# Shaping a minibinder for a polar protein surface

A surface rich in arginine, serine and asparagine poses a chemical problem. Its polar groups are already well served by water, so a binder must compensate for the hydrogen bonds it displaces while fitting around the aromatic side chains among them. The target here, a DUF1905 domain-containing protein from Micrococcales, presents such a site.

Target sequence: MSVTFTTALDTAPGAIGITVPEDAMAQLGPAKRYPVIVTIAGYTYRNSVSWYKGAFRIAFSSEHEKASGVTRGDEVEVTLEIDDAPRVVEIPDALREQLTAAGVLEKFLALSYSKQRSFVDPWVAAKTDATREKNLAKMVEAAS

The starting binder, a helical miniprotein of 79 residues: GFSEAELKLIADLRAAAKEIWNNVRAEFDNPEDVAENFYSLFFELAEKRGETDEKKIEKVFFAFLREFRRAQREEEAAQ

Modelled complex:
């Protein structure tokens, strides 16, 4: 299910970019926050729509502004879809093998998405095998 | 600095703010998206906990944002 509306991008300092009309929000549902897939000028990105400071708002950062070619003050058509896809952490094959060998893979995968990212991202970014080994030990401890 | 009321709000909300931060930094790669989503969720948290002074909420938010960004940069430098 998708909803489409036209809006002018916010130009006020501290604005989060896209104000979503209340009638568009009513089509999404009764909640004050939804994870959404945003399409604007052919550019698609993931974010959240949420109520604060008197309006429903979606962040439209400088990265998204640059990628879309749309600038603040433009009148644009925006399409929202609720983003209900499950999020899965991509675990590199080498790390998956090490977690399997330690007997903790299933318990590690049962951790929250945020927890898994907090362990996997430093392992991927590590510059030395010693650092990767330390990060692996933390994962094994957390999953034991 | 911070008033006694601001210090109490910081102490009361720290654990919940850190959890929000960890969730949003895992969800978004773009630092501006992280900050904006942390802001909206933190504001909701503070209001749910009964705080209605928007200036106090915002001051405490920026204190946490600065703290958590520093901690993240230190983590990344240690990699």
């Amino acid at each position: 299910m998708s909803v489409t509306f036209t809006t002018a991008l916010d130009t006020a300092p501290g604005a989060i970019g896209i104000t979503v009309p209340e009638d568009a929000m009513a089509q999404l549902g009764p909640a004050k926050r939804y994870p959404v897939i945003v399409t604007i000028a052919g550019y698609t990105y993931r974010n959240s729509v949420s109520w604060y400071k008197g309006a429903f708002r979606i962040a439209f950062s400088s990265e998204h502004e640059k990628a879309s070619g749309v600038t603040r003050g433009d009148e644009v058509e925006v399409t929202l879809e609720i983003d209900d896809a499950p999020r899965v952490v991509e675990i590199p094959d080498a790390l998956r093998e090490q977690l399997t060998a330690a007997g903790v893979l299933e318990k590690f995968l049962a951790l929250s998405y945020s927890k898994q990212r907090s362990f996997v991202d430093p392992w991927v970014a590590a510059k030395t095998d010693a650092t990767r080994e330390k990060n692996l030990a933390k994962m094994v401890e957390a999953a034991s | 600095g911070f008033s006694e009321a601001e210090l109490k709000l910081i102490a009361d909300l720290r654990a919940a703010a850190k959890e929000i931060w960890n969730n949003v930094r895992a969800e978004f790669d773009n630092p501006e998206d992280v900050a904006e989503n942390f802001y909206s969720l933190f504001f909701e948290l503070a209001e749910k906990r009964g705080e209605t002074d928007e200036k106090k909420i915002e001051k405490v938010f920026f204190a946490f944002l600065r703290e958590f960004r520093r901690a993240q940069r230190e983590e990344e430098a240690a990699q």

All structures and effects described here come from computer models, and none has been checked by experiment. Each step makes one or more replacements in the reference, the best design so far, and compares the variant with it.

## Step 1: Q79F

Q79F, at the binder's C-terminus, is predicted to weaken binding greatly. In the reference, Q79 rests against target P122 and A125, and its backbone hydrogen-bonds to that of target K127. Phenylalanine could in principle keep a backbone bond, so its rigid bulk may be the difficulty, but the variant cannot be placed reliably on the target.

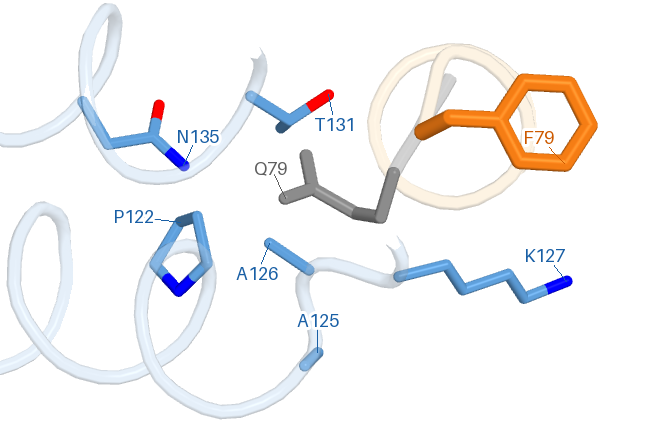
Q79F overlaid on the reference pose near target P122, A125 and K127, with the old side chain gray, the new one orange and target residues blue. Dashes in these pictures mark polar contacts in a single prediction; only those that persist from model to model count as bonds in the text.

## Step 2: A26S

A large loss of binding is predicted for A26S, in helix 1. Binder A26 lies against target Y113, S114 and R117, with a backbone hydrogen bond to R117. The variant's position is uncertain, but serine may bring a hydroxyl into a sheltered spot that offers it no partner.

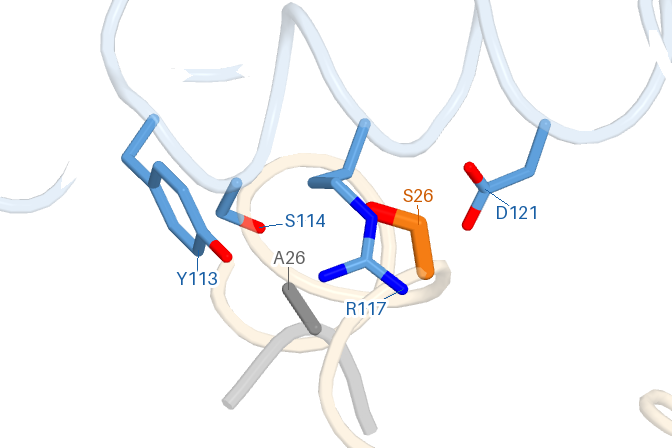
A26S on the reference pose, beside target Y113, S114 and R117.

## Step 3: N23H

The helix 1 replacement N23H is predicted to weaken binding sharply. Binder N23 hydrogen-bonds to target S114. Histidine can also form hydrogen bonds, but its larger ring presents donors and acceptors differently. Without a dependable model of the complex, that mismatch remains a conjecture.

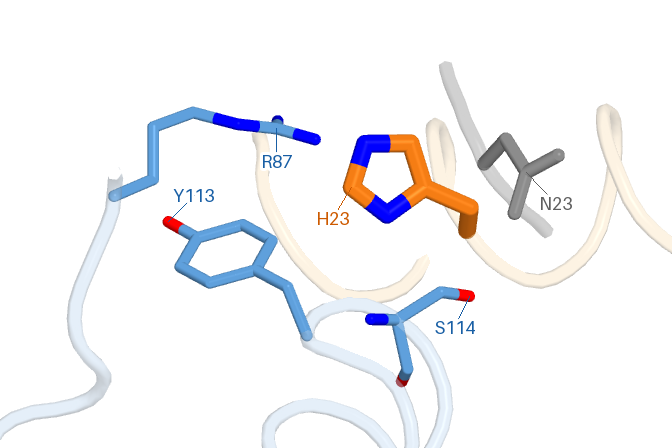
N23H on the reference pose, with target R87, Y113 and S114.

## Step 4: N22D

With N22D, predicted binding becomes much weaker. Binder N22, in helix 1, meets target S114 through a backbone hydrogen bond, which aspartate should also be able to make. This contact does not explain the loss, and the variant has no trustworthy bound arrangement to inspect.

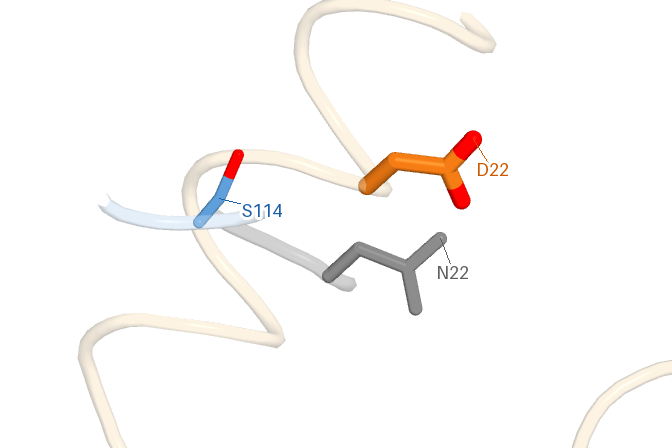
N22D and target S114.

## Step 5: N30D

N30D, in the loop after helix 1, is expected to weaken binding severely. Binder N30 hydrogen-bonds to target S61 and E63 and also lies against E63. The variant's placement is unresolved, but aspartate removes the amide donor and would set a negative charge beside the glutamate, a plausible source of repulsion. The starting design is still the reference.

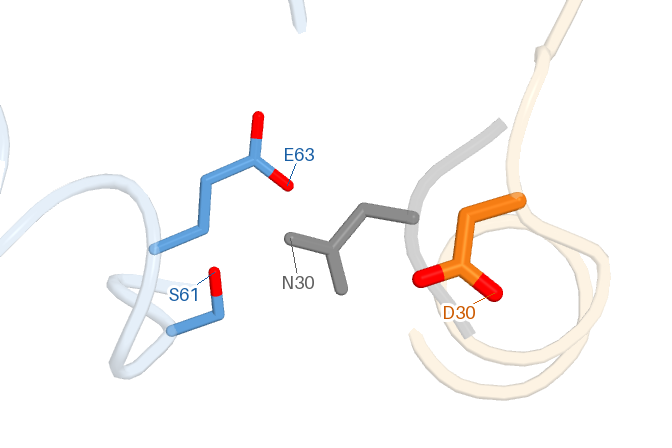
N30D on the reference pose, next to target S61 and E63.

## Step 6: A26Y

A26Y is predicted to strengthen binding. Like alanine, binder Y26 touches target S114 and R117 and keeps the backbone hydrogen bond to R117, but it contacts S118 in place of Y113. Elsewhere, binder E27 gains a salt bridge to target R87, while binder N22 and N23 lose their hydrogen bonds to target S114.

Serine and tyrosine both carry a hydroxyl, so their opposite outcomes suggest that the ring matters, perhaps by covering more of the target helix. The new salt bridge may contribute too. A26Y is carried forward.

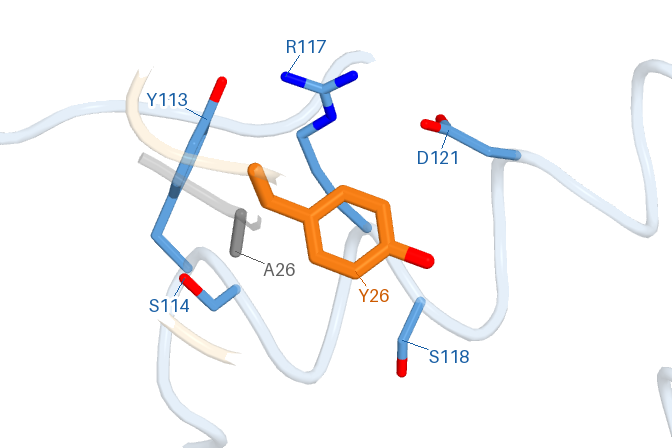
A26Y among target Y113, S114, R117 and S118.

## Step 7: E27F+E32D+E44M

Together, E27F+E32D+E44M are predicted to weaken binding greatly. E27F removes the charge that pairs with target R87. E32D shortens a helix 2 side chain that touches target S61 and hydrogen-bonds to S62, including its backbone. Binder E44 has no persistent target contact. No reliable complex emerges, and the loss cannot be assigned to any single replacement.

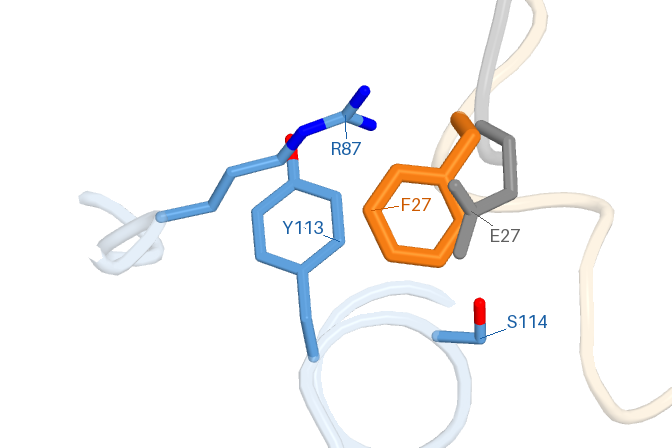
E27F on the reference pose, near target R87, Y113 and S114.

## Step 8: F28T

Modelled binding weakens drastically with the loop replacement F28T. Binder F28 lays its ring against target N47, which binder D33 and N37 also engage. The small, branched threonine probably cannot provide the same cover, although its own contacts cannot be established.

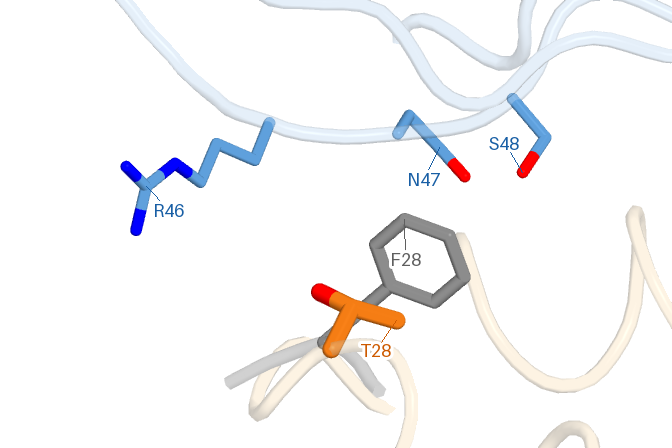
F28T with target R46, N47 and S48.

## Step 9: D33E

D33E, in helix 2, is predicted to weaken binding by a wide margin. Binder E33 keeps the aspartate's hydrogen bonds to target N47 and H64 and adds packing against H64. Binder D29 gains a salt bridge to target R117, while binder N30 loses its packing against target E63. These contacts do not readily explain so large a loss; the extra methylene may strain the local geometry. The reference keeps D33.

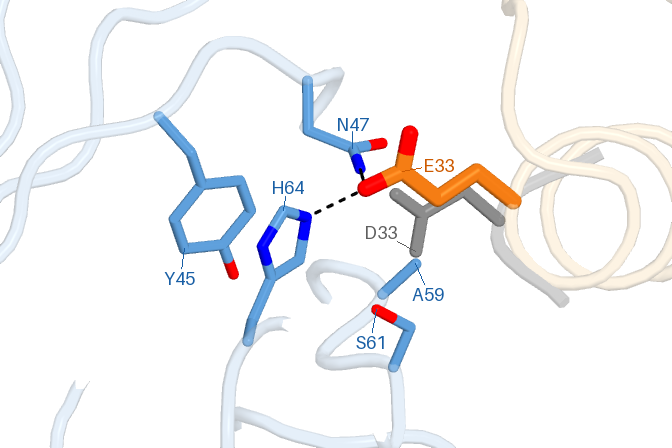
D33E near target N47, S61 and H64.

## Step 10: S40A

The prediction for S40A, in helix 2, is stronger binding. Binder S40 hydrogen-bonds to target R33 and sits against Y52, whereas alanine keeps only the contact with Y52. The hydrogen bond may not repay the cost of stripping water from the hydroxyl, making a methyl group the better neighbor for the ring. S40A joins A26Y in the reference.

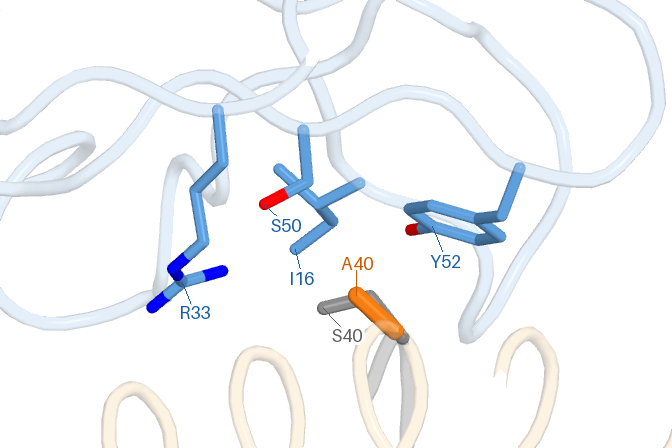
S40A beside target R33, S50 and Y52.

## Step 11: Y39E

Y39E leaves predicted binding essentially unchanged. Binder Y39, in helix 2, leans on target Y52 and K53 and hydrogen-bonds to K53. Glutamate gives up the lysine contacts but both touches and hydrogen-bonds to Y52. The binder's ring therefore seems dispensable, though with no clear gain the reference retains Y39.

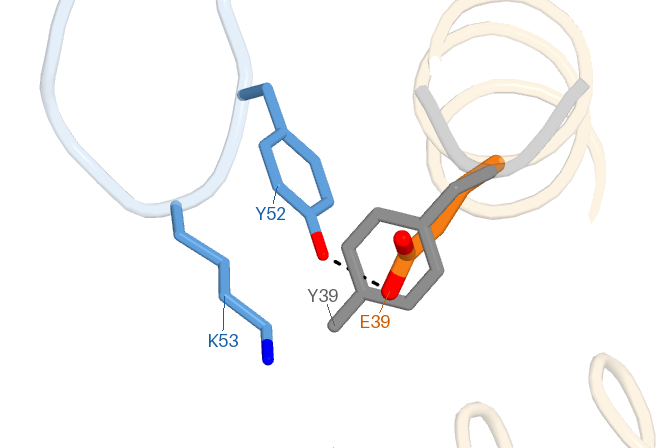
Y39E with target Y52 and K53.

## Step 12: Q79M

Q79M is predicted to weaken binding greatly. In the current reference, Q79 touches target P122 and A125; methionine keeps these contacts and reaches A126 and T131 as well. The added packing does not account for the outcome. Since phenylalanine also fares badly, this terminal position may favor a polar side chain, and Q79 stays.

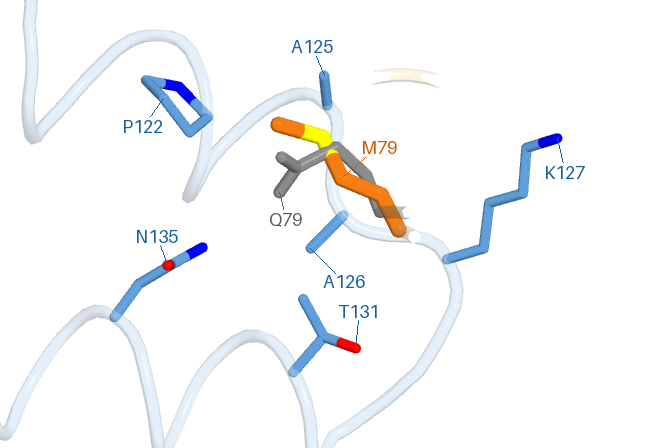
Q79M near target P122, A125, A126 and T131.

## Step 13: A40E

Binding is expected to be far weaker with A40E. Binder A40 fits against target Y52, and although nearby target R33 might seem a partner for glutamate, the variant finds no convincing bound position. The order of alanine, then serine, then glutamate suggests a site suited to something small and nonpolar.

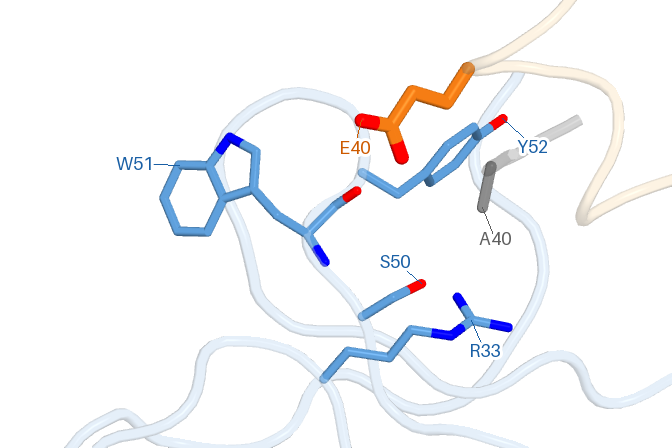
A40E among target R33, S50, W51 and Y52.

## Step 14: Y26L+N37E+L41D

The combination Y26L+N37E+L41D is predicted to weaken binding severely. It removes the ring lying on target S114, R117 and S118, the amide bonded to target R33 and N47, and the leucine resting against R33. New acids near an arginine seem insufficient compensation, but the bound structure is uncertain and the individual effects cannot be separated.

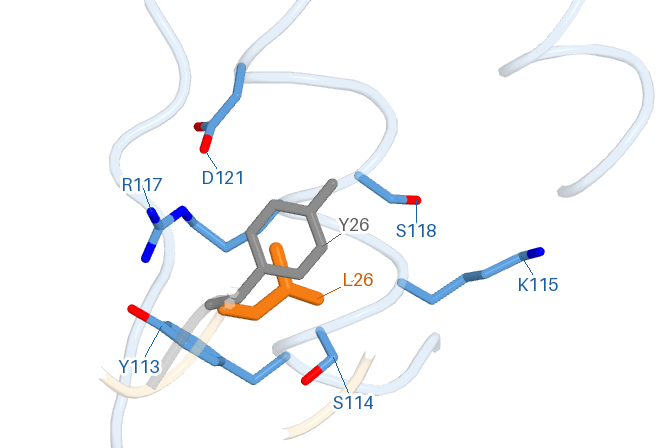
Y26L on the reference pose, with target S114, R117 and S118.

## Step 15: N37V

N37V, in helix 2, brings a steep fall in predicted binding. Binder N37 hydrogen-bonds to target R33 and N47, which a valine side chain cannot do. Valine's branching also suits a helix poorly. Either effect could contribute, and the modelled complex is too uncertain to distinguish them.

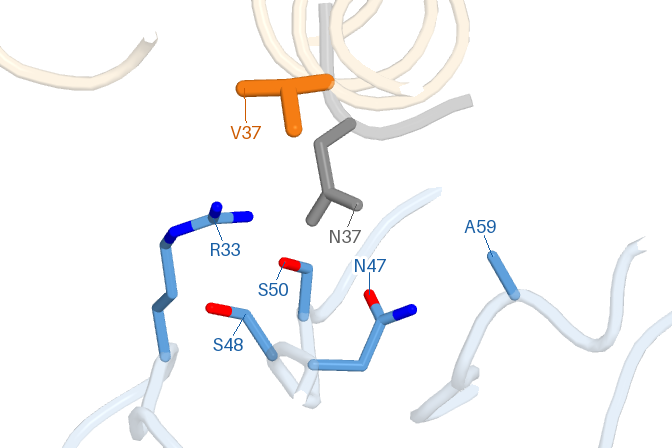
N37V on the reference pose, near target R33 and N47.

## Step 16: E36A+Y39A+E58D

E36A+Y39A+E58D is predicted to strengthen binding. In helix 2, binder E36 lies against target A59, which A36 only grazes. Binder A39 still touches target Y52 but loses the tyrosine's contacts with K53. In helix 3, the shorter D58 preserves the salt bridge to target K53.

The contacts alone do not explain the gain. Alanine favors helices, and shorter side chains lose less freedom on binding, so both effects may help. No replacement can be credited individually, and all three enter the reference.

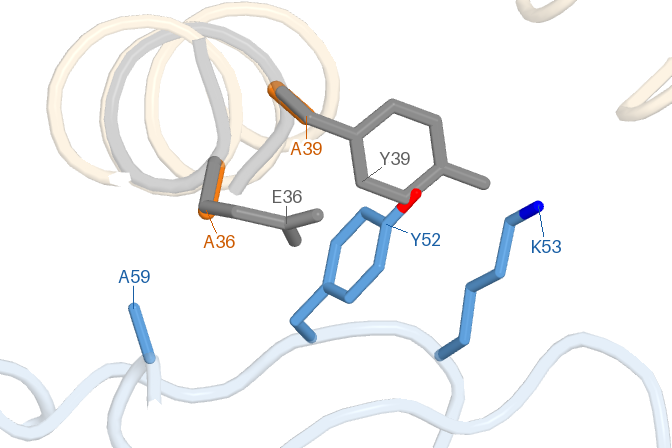
Y39A and E36A with target Y52, K53 and A59.

## Step 17: D33E

In this new reference, D33E is predicted to weaken binding. Binder D33 now hydrogen-bonds to target N47, S61 and H64. Glutamate keeps the bonds to N47 and H64 and presses against H64, but loses S61. As in step 9, where the penalty is larger, binder N30 stops packing against target E63, suggesting that the longer side chain disturbs the neighboring loop. D33 is retained.

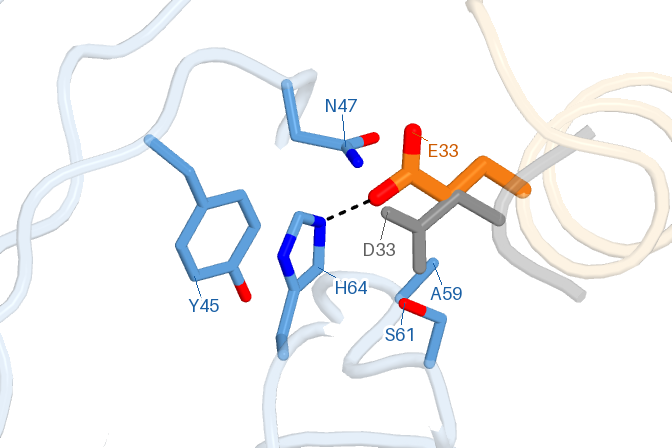
D33E beside target N47, A59, S61 and H64.

## What this target wants from a binder

The best design carries A26Y+E36A+Y39A+S40A+E58D. Its interface is modelled with confidence, and it is predicted to bind far more strongly than the start.

Final sequence: GFSEAELKLIADLRAAAKEIWNNVRYEFDNPEDVAANFAALFFELAEKRGETDEKKIDKVFFAFLREFRRAQREEEAAQ

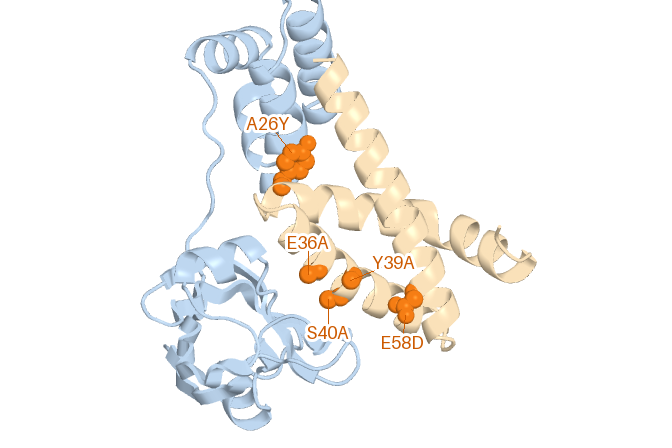
The final complex, with the target pale blue, the binder pale orange and side chains that differ from the start as orange spheres.

The predictions favor a closely fitted polar center. Binder N30 offers an amide to target S61 and E63, D33 a short acid to N47, S61 and H64, and N37 an amide to R33 and N47. Aromatic rings are favored at binder position 26, against target S114, R117 and S118, and at position 28, over target N47. Facing target Y52, alanine is preferred at binder position 40, while alanines at 36 and 39 do well in combination with D58.

Around this center, binder E27 and D58 pair with target R87 and K53, and binder E32 hydrogen-bonds to target S62. Binder L41 rests against target R33, and binder F43 against Y52 and K53. None of these contributions is tested in isolation.

The models argue against an acid at binder position 22, 30 or 40, a longer acid at 33, histidine at 23, a small polar residue at 26 or 28, valine at 37, and a hydrophobic substitute for Q79. On this surface, they appear to reward a side chain's size and polarity more than the extra contacts it makes.